Engineer: The target is a dehydrogenase from Rhizobium, with this sequence: MTAYTDPLFKLEDTLIDLRALVTLALFAVEHADDETFAAQKSTFCTTLYLMQEKLAACDATHKDMWLADCDAYQAEARH

The starting binder is this nanobody: QVQLQESGGGLVQPGGSLTLSCAASGYDFSRYVMGWFRQAPGKENEGVAAILTSGGLTTYADSVKGRFTISRDNAKDTVYLRMNSLKPEDTAIYYCASNDPRSTDDLGFDYWGQGTQVTVSS

The predicted pose of the binder on its target:
């Protein structure tokens, strides 16, 4: 069991991973000629798929935060 | 206090091999991208290789593909560059670098070591 469930820390954690993935992708594009880039296509595709996964995690965290705000608003409105 | 310190440089004959090491301290090494760069006299800084902390994803510059291998050991907070089949044009100061996971302004490498000299001479 993790002691941490705060959505803001979870989002920061996911953004750290996403920044690393983007940095790697930029390195690959900046330092490869066309032939080397084609040879590393699988790595580049994998990096992009991992970025998609991290974006989905960000969306899920943002949705959780939005639903928590909606629940708090509804709780206050019913009194 | 992020600190990166390279070691393992030296003088080697063409066709020889060296392994560079970069020890990282002052932050959680396991979450970042690490890279090796080099600068030869009178030349611009050139990216050599980069490695993602977790998935083992690596990428290389064209000039070193097939000859150099980047790897990392997150338990020791260390990244390596194994250099084989060295050529005189590989002569340079080699730098270890890392991204800053908290930077929002750029997506490049923000932390840099002091460099280690590699000289390949006939």
């Amino acid at each position: 069991m993790t002691a941490y469930t705060d959505p803001l820390f979870k989002l920061e954690d996911t953004l750290i991973d996403l920044r690393a993935l983007v940095t790697l992708a930029l390195f690959a594009v900046e330092h490869a000629d066309d032939e080397t880039f084609a040879a590393q296509k699988s790595t580049f595709c994998t990096t992009l798929y991992l970025m998609q996964e991290k974006l989905a995690a960000c969306d899920a965290t943002h949705k959780d935060m939005w639903l928590a705000d909606c629940d708090a608003y509804q709780a206050e409105a019913r009194h | 206090q992020v600190q990166l310190q390279e070691s393992g440089g030296g003088l080697v004959q063409p066709g020889g091999s060296l392994t560079l090491s970069c020890a990282a301290s002052g932050y959680d090494f396991s979450r970042y991208v690490m890279g090796w760069f080099r600068q030869a006299p009178g030349k611009e800084n050139e990216g050599v290789a980069a490695i993602l902390t977790s998935g083992g994803l690596t990428t290389y510059a064209d000039s070193v593909k097939g000859r150099f291998t980047i790897s990392r050991d997150n338990a020791k907070d260390t990244v390596y560059l194994r250099m084989n089949s060295l050529k005189p044009e590989d002569t340079a100061i080699y730098y270890c670098a890392s991204n800053d996971p908290r930077s929002t302004d750029d997506l490049g490498f923000d932390y840099w070591g002091q460099g280690t000299q590699v000289t390949v001479s006939s």

Analyst: Nothing here is measured; all structures and effects on binding are computed predictions.

Engineer: With residues numbered sequentially along each chain, would the binder replacement p.Phe29Ser likely compromise its hold on the target?

Analyst: Unlikely; the predicted hold stays about the same. Neither phenylalanine nor serine at this CDR1 position keeps in contact with the target, though binder Arg31 stops resting against target Ile16. The starting design stays.

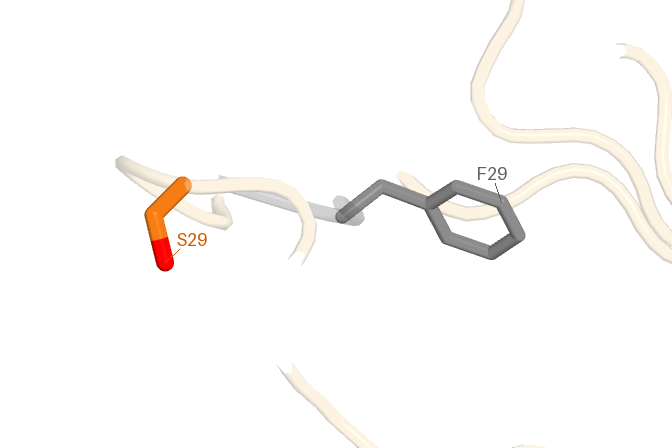
Close-up of p.Phe29Ser with the old binder laid onto the new pose, the old side chain gray and the new orange; target residues, blue in close-ups, are too distant to appear. Dashes in these pictures mark polar contacts in a single prediction; only those that persist from model to model count as bonds in the text.

Engineer: Does p.Leu107Tyr favour binding or disfavour it?

Analyst: Neither, the prediction suggests. In CDR3, tyrosine keeps leucine's packing against target Arg19 and Val22 and its backbone hydrogen bond to Thr23. It loses target Leu26, while binder Leu52 gains target Leu24. The replacement is not kept.

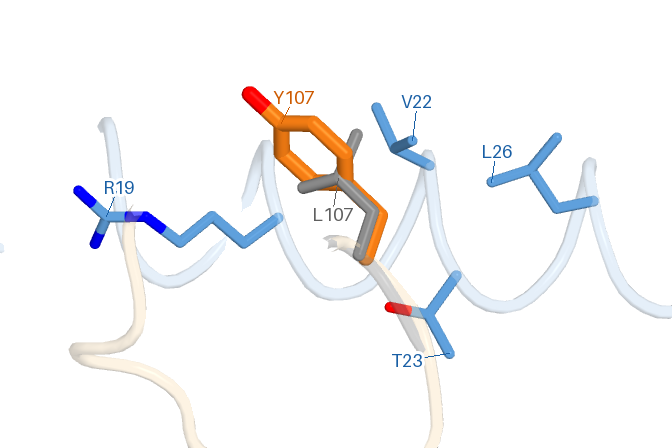
The p.Leu107Tyr replacement beside target Arg19, Val22, Thr23 and Leu26.

Engineer: How is the thermodynamic favourability of binding affected by p.Arg31His + p.Asn99Gln + p.Arg102Ile?

Analyst: It is predicted to go down. Binder Arg31 in CDR1 forms salt bridges with target Asp13 and Asp17, Arg102 in CDR3 pairs with target Glu12, and binder Asn99 only grazes the surface. Losing those charge pairs may matter, but the variant cannot be placed reliably and no replacement is isolated. The set is dropped.

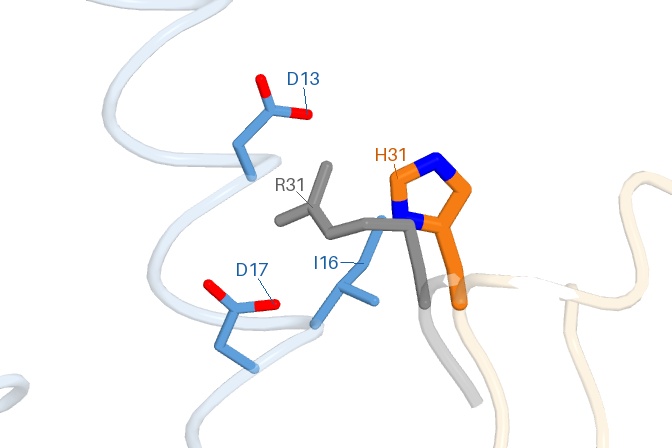
The p.Arg31His replacement beside target Asp13, Ile16 and Asp17.

Engineer: Would p.Arg31Phe + p.Leu52Phe + p.Gly108Ile likely compromise the binder's hold?

Analyst: Yes, a weaker hold is predicted. Binder Arg31 again gives up its charge. Larger side chains also replace CDR2 Leu52, which lies against target Ala20 and Leu21, and CDR3 Gly108, which skims target Thr23. Crowding is conceivable, but there is no trustworthy pose to show it. The starting design stands.

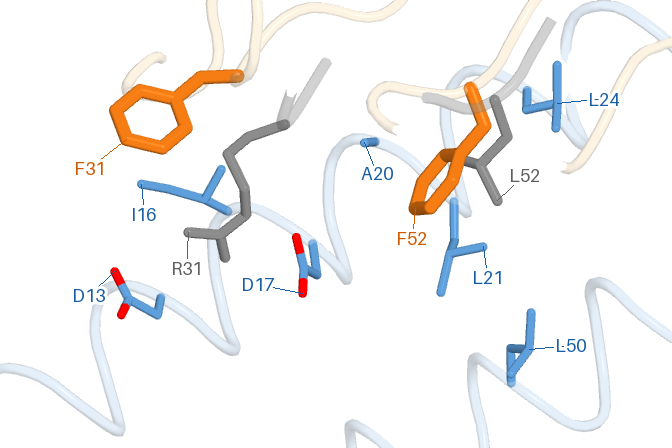
The p.Leu52Phe + p.Arg31Phe replacements, with target residues including Asp13, Asp17, Ala20 and Leu21.

Engineer: Does p.Asp28Thr + p.Arg31Trp + p.Gly55Lys favour binding or disfavour it?

Analyst: It favours it in the prediction, making this the best design so far. Binder Trp31 trades arginine's salt bridges for packing against target Ile16 and Asp17. Lys55 in CDR2 just reaches target Leu50, and position 28 has no lasting contact before or after. Elsewhere, binder Ala61 gains target His31, binder Leu57 loses target Thr47, and binder Arg102 loses its bridge to target Glu12. The broad indole ring may compensate for the charge pairs, but the credit belongs to the whole set.

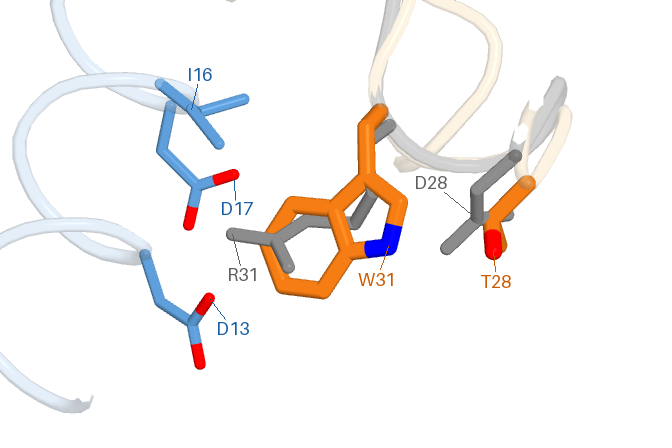
The p.Arg31Trp + p.Asp28Thr replacements, with target Asp13, Ile16 and Asp17.

Engineer: How does p.Leu57Arg affect the thermodynamic favourability of binding?

Analyst: It falls sharply in the prediction. Leu57 in CDR2 nestles against target Leu24, Thr43 and Thr46, whereas the arginine variant has no dependable pose. A long, charged side chain probably suits this methyl-rich patch poorly. Leucine stays.

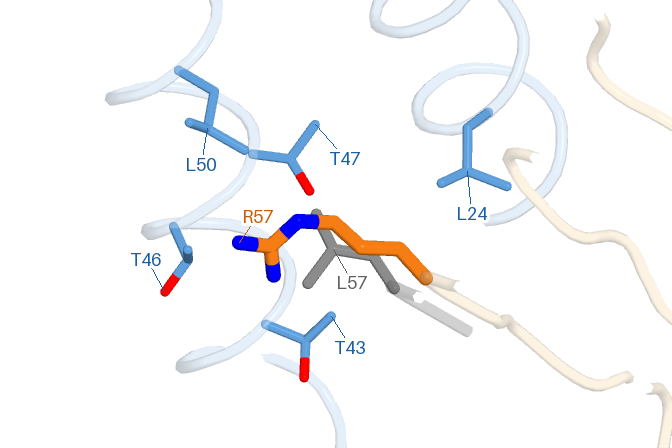
The p.Leu57Arg replacement beside target Leu24, Thr43, Thr46, Thr47 and Leu50.

Engineer: Would p.Leu57Asp likely compromise the hold?

Analyst: Yes, the predicted hold is far weaker. Leucine's contacts again give way to an uncertain placement. Since either charge fares badly, the likely problem is losing nonpolar packing and paying to strip water from a charged group. Leucine is retained.

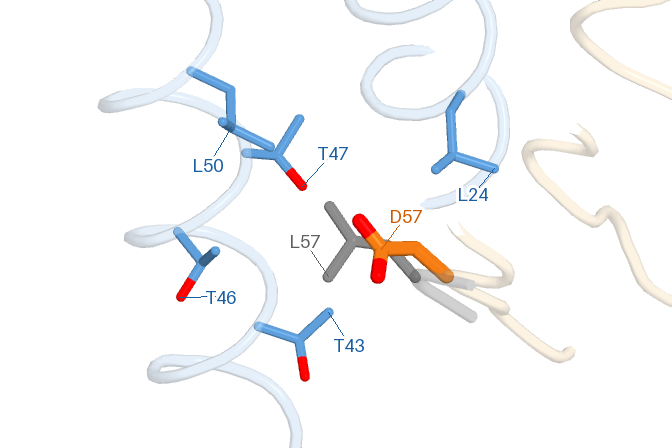
The p.Leu57Asp replacement beside target Leu24, Thr43, Thr46, Thr47 and Leu50.

Engineer: Does p.Phe29Ser, now made on the design carrying Trp31, favour binding or disfavour it?

Analyst: It is predicted to favour it, and joins the best design so far. Position 29 still makes no stable target contact, but binder Arg102 regains its salt bridge with target Glu12. The effect is presumably indirect, perhaps through loop shape. Its earlier neutrality suggests that the surrounding sequence matters.

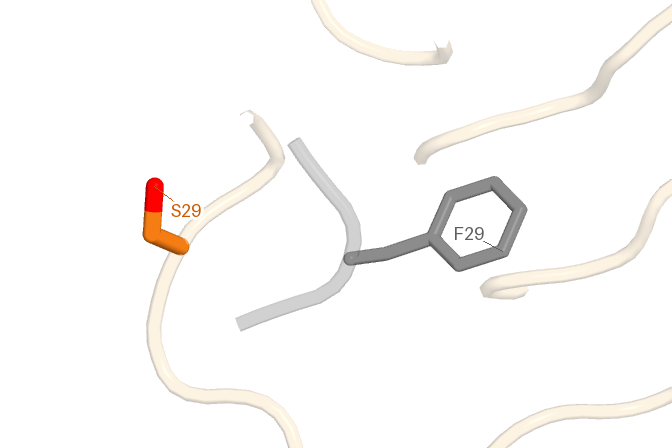
The p.Phe29Ser replacement, with the old binder laid onto the new pose and no target residue near enough to draw.

Engineer: How is the favourability of binding affected by p.Ala50Trp?

Analyst: It is predicted to drop steeply. Ala50 in CDR2 sits against target Phe27. Tryptophan touches both Phe27 and target His31, but binder Val33, Phe37 and Ala61 lose their respective contacts with target Leu24, Phe27 and His31. The large ring seems to wedge a close fit apart, so alanine stays.

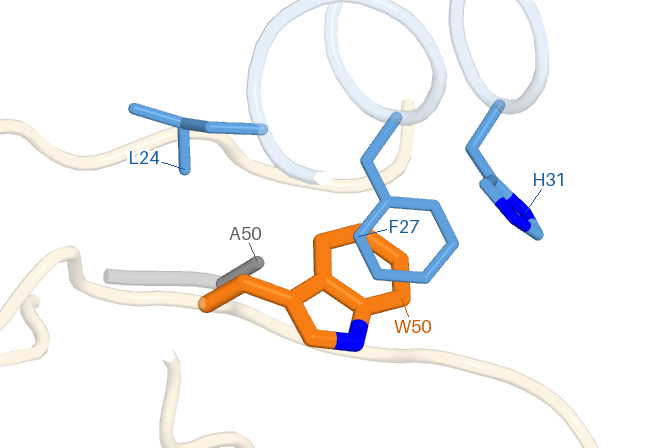
The p.Ala50Trp replacement beside target Leu24, Phe27 and His31.

Engineer: Would p.Ser103Asp likely loosen the hold?

Analyst: Unlikely; the modelled hold is much the same. Ser103 in CDR3 makes a backbone hydrogen bond to target Arg19. Aspartate merely brushes that arginine, forming no salt bridge despite the opposite charge. It is not carried forward.

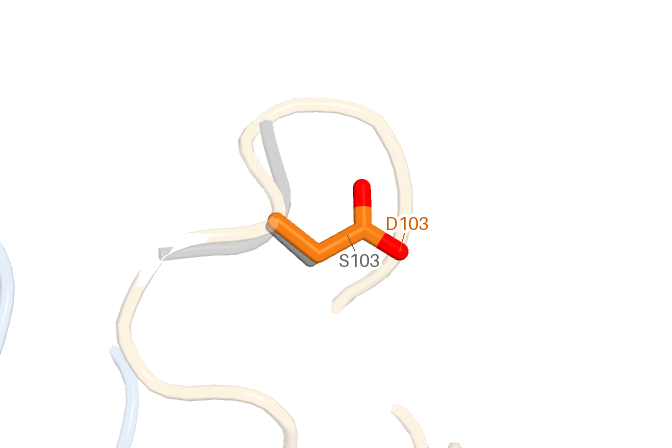
The p.Ser103Asp replacement, with no target residue near enough to draw.

Engineer: Does p.Pro101Leu favour binding or disfavour it?

Analyst: It favours it, by prediction, and enters the best design so far. This CDR3 position still lies against target Ile16 but loses its backbone hydrogen bond to target Arg19. Leucine may fit the isoleucine better or free the backbone from proline's constraint; the contacts alone do not explain the gain.

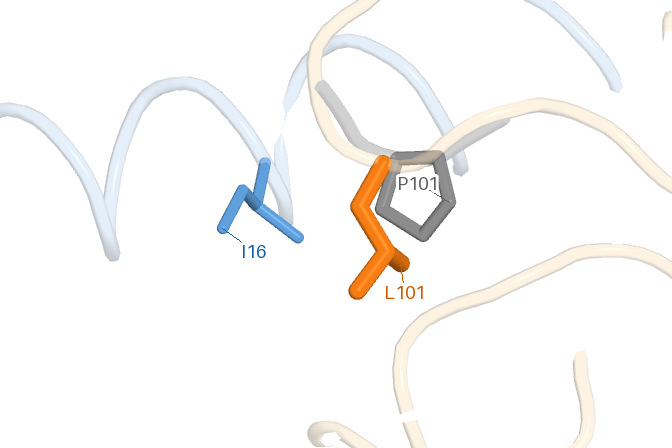
The p.Pro101Leu replacement beside target Ile16.

Engineer: What happens to the favourability of binding with p.Tyr32Leu + p.Leu57Ile + p.Thr58Leu?

Analyst: It goes far down in the prediction. Binder Ile57 keeps target Leu24 but loses Thr43 and Thr46. Position 32 loses its faint touch on target Ala20, position 58 still skims target Thr43, and binder Val33 and Lys55 lose target Leu24 and Leu50, respectively. Isoleucine branches nearer the backbone and may fit less well, though this trial cannot separate the causes. None is kept.

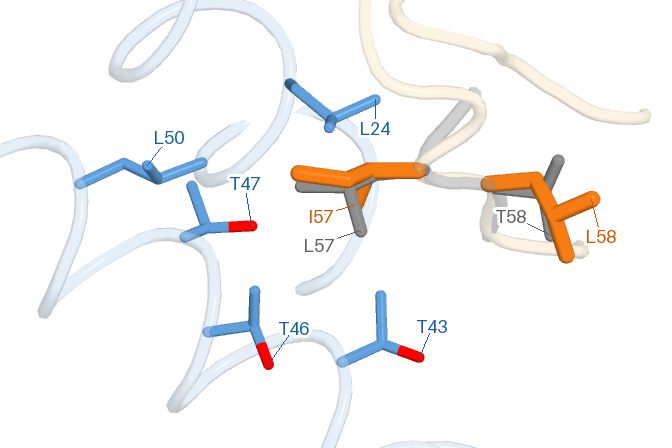
The p.Leu57Ile + p.Thr58Leu replacements beside target Leu24, Thr43, Thr46, Thr47 and Leu50.

Engineer: Would p.Thr58Ser likely compromise the hold?

Analyst: Unlikely; it is expected to stay about level. Either side chain at this CDR2 position only grazes target Thr43. Binder Leu57 loses its contact with target Leu24, at no evident cost. Threonine remains.

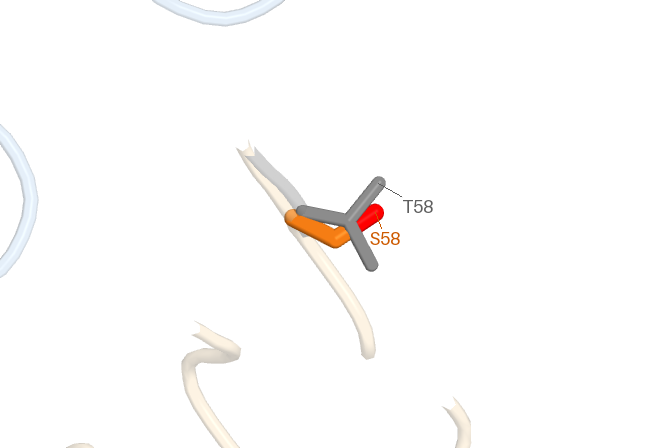
The p.Thr58Ser replacement, with no target residue near enough to draw.

Engineer: Does p.Leu107Gly favour binding or disfavour it?

Analyst: Neither, it seems from the prediction. Leucine's packing against target Arg19 and Val22 and its backbone bond to Thr23 give way to glancing contacts with target Val22, Thr23 and Leu26. With tyrosine and glycine both tolerated, this side chain may contribute less than its contacts suggest. Leucine stays.

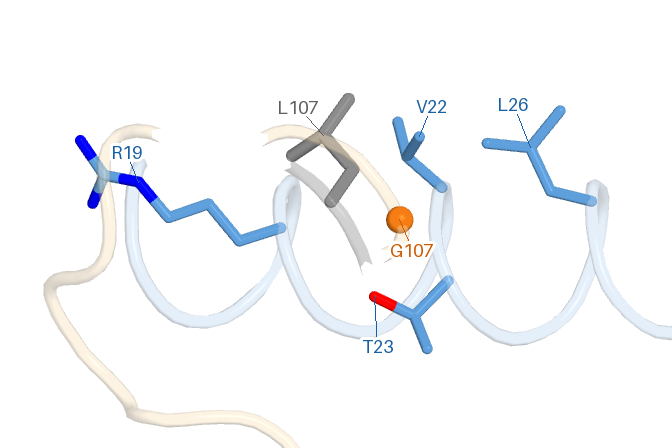
The p.Leu107Gly replacement beside target Arg19, Val22, Thr23 and Leu26.

Engineer: How is thermodynamic favourability affected by p.Tyr32Arg + p.Ser103Asn + p.Phe109Trp?

Analyst: It is computed to go down. Where binder Tyr32 only brushes target Ala20, arginine bridges to target Asp13 and Asp17 and lies against Ile16 and Ala20. However, binder Trp31 loses target Asp17, Leu21 and Lys54, its partners in the best design so far. In CDR3, Asn103 keeps the backbone bond to target Arg19, while Trp109 keeps target Thr23 but loses Phe27. The new charge pairs may not repay the lost aromatic packing, and the set is dropped.

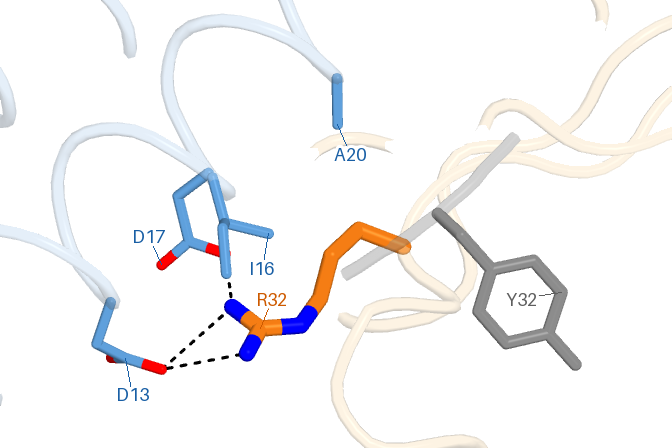
The p.Tyr32Arg replacement beside target Asp13, Ile16, Asp17 and Ala20.

Engineer: Would p.Trp31Arg + p.Thr104Leu + p.Leu107Glu likely compromise the hold?

Analyst: Yes, the predicted hold weakens. Binder Arg31 recovers salt bridges to target Asp13 and Asp17 at the expense of tryptophan's packing. In CDR3, Leu104 newly grazes target Arg19, while Glu107 keeps none of leucine's contacts. Binder Ala61 also loses target His31. Either the missing ring or the new acid could contribute, and none is adopted.

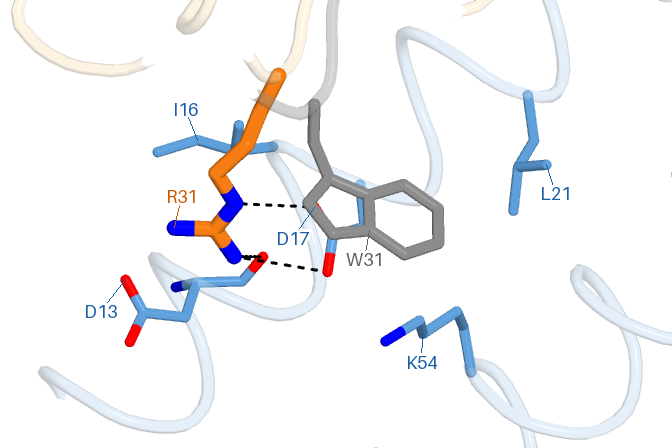
The p.Trp31Arg replacement beside target Asp13, Ile16, Asp17, Leu21 and Lys54.

Engineer: Does p.Leu52Tyr favour binding or disfavour it?

Analyst: It strongly disfavours it in the prediction. Binder Leu52 now only lightly touches target Ala20, Leu21 and Leu24. Tyrosine rests against target Asp17 and Ala20 and hydrogen bonds to Asp17, which also gains a salt bridge from binder Lys55. Yet binder Trp31 shifts to target Ile16, leaving Asp17, Leu21 and Lys54. Tyrosine appears to displace a more valuable neighbour, so leucine stays.

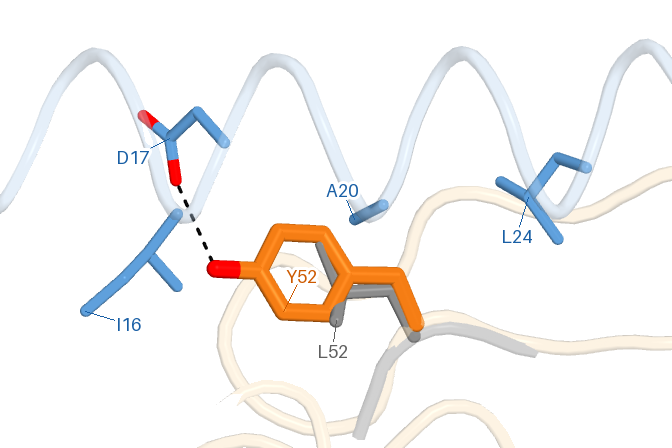
The p.Leu52Tyr replacement, with the old binder laid onto the new pose, beside target Ile16, Asp17, Ala20 and Leu24.

Engineer: How does p.Thr53Ile affect the favourability of binding?

Analyst: It is essentially unaffected, as modelled. Neither residue at this CDR2 position engages the target consistently, so the extra hydrophobic surface probably has nothing to cover. Threonine is retained.

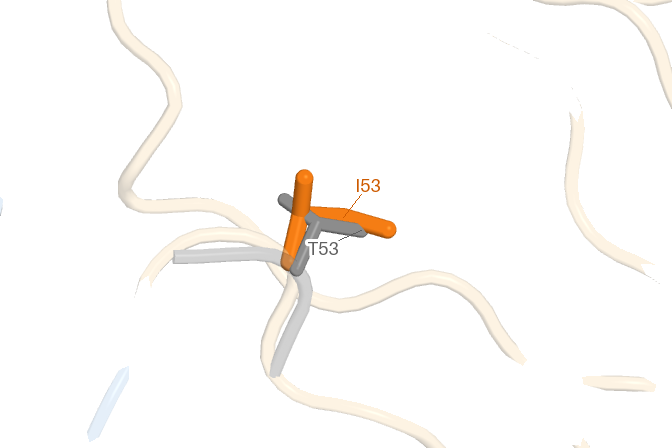
The p.Thr53Ile replacement, with no target residue near enough to draw.

Engineer: Would p.Tyr32Phe + p.Ile51Thr + p.Leu107Met likely compromise the hold?

Analyst: Yes, severely, according to the prediction. Binder positions 32 and 51 still skim target Ala20 and Leu24, respectively. Binder Met107 keeps target Val22 and the backbone bond to Thr23 but loses Arg19, and binder Trp31 gains target Leu50. These small shifts do not explain so large a loss. A polar residue at 51 might disturb the nanobody's own core, but that is conjecture. The set is dropped.

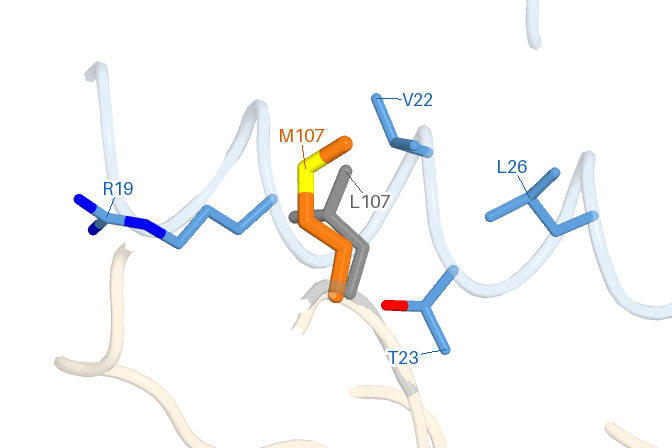
The p.Leu107Met replacement beside target Arg19, Val22, Thr23 and Leu26.

Engineer: Which design is best overall?

Analyst: The one carrying p.Asp28Thr + p.Phe29Ser + p.Arg31Trp + p.Gly55Lys + p.Pro101Leu. It is predicted to bind far better than the start, with moderate confidence in its interface. Its sequence is: QVQLQESGGGLVQPGGSLTLSCAASGYTSSWYVMGWFRQAPGKENEGVAAILTSKGLTTYADSVKGRFTISRDNAKDTVYLRMNSLKPEDTAIYYCASNDLRSTDDLGFDYWGQGTQVTVSS

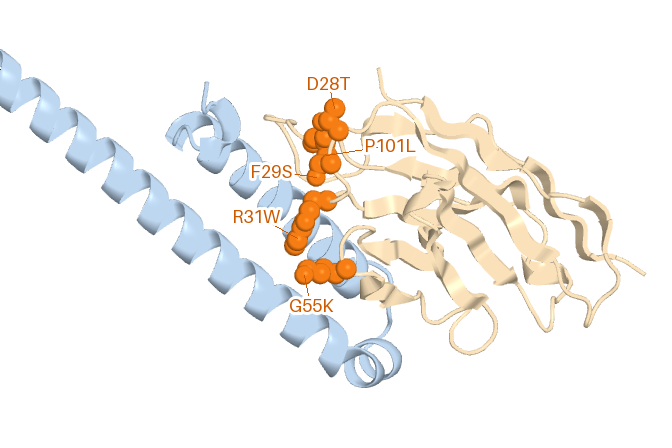
The whole final complex, with the target pale blue, the binder pale orange and side chains that differ from the start as orange spheres.

Engineer: What does this target want from a binder?

Analyst: The predictions favour closely fitted, largely nonpolar packing along its helices. Single replacements support leucine at binder position 57 against target Leu24, Thr43 and Thr46, a small residue at 50 against target Phe27, leucine over tyrosine at 52, and leucine at 101 beside target Ile16. Tryptophan at 31, spanning target Asp17, Leu21 and Lys54, also looks valuable, though it is never tested alone. Serine at 29 seems to help indirectly in that setting.

Around these, binder Val33, Phe37, Thr59 and Phe109 cover the target helix from Ala20 to Ala28, and the framework meets target His31, Asp33, Thr36 and Gln40, although none of those binder positions is varied alone. Positions 53, 58, 103 and 107 tolerate the single replacements tried.

The predictions argue against charge at 57, large aromatic rings at 50 or 52, and new hydrogen bonds or salt bridges that come at the cost of a neighbour's packing.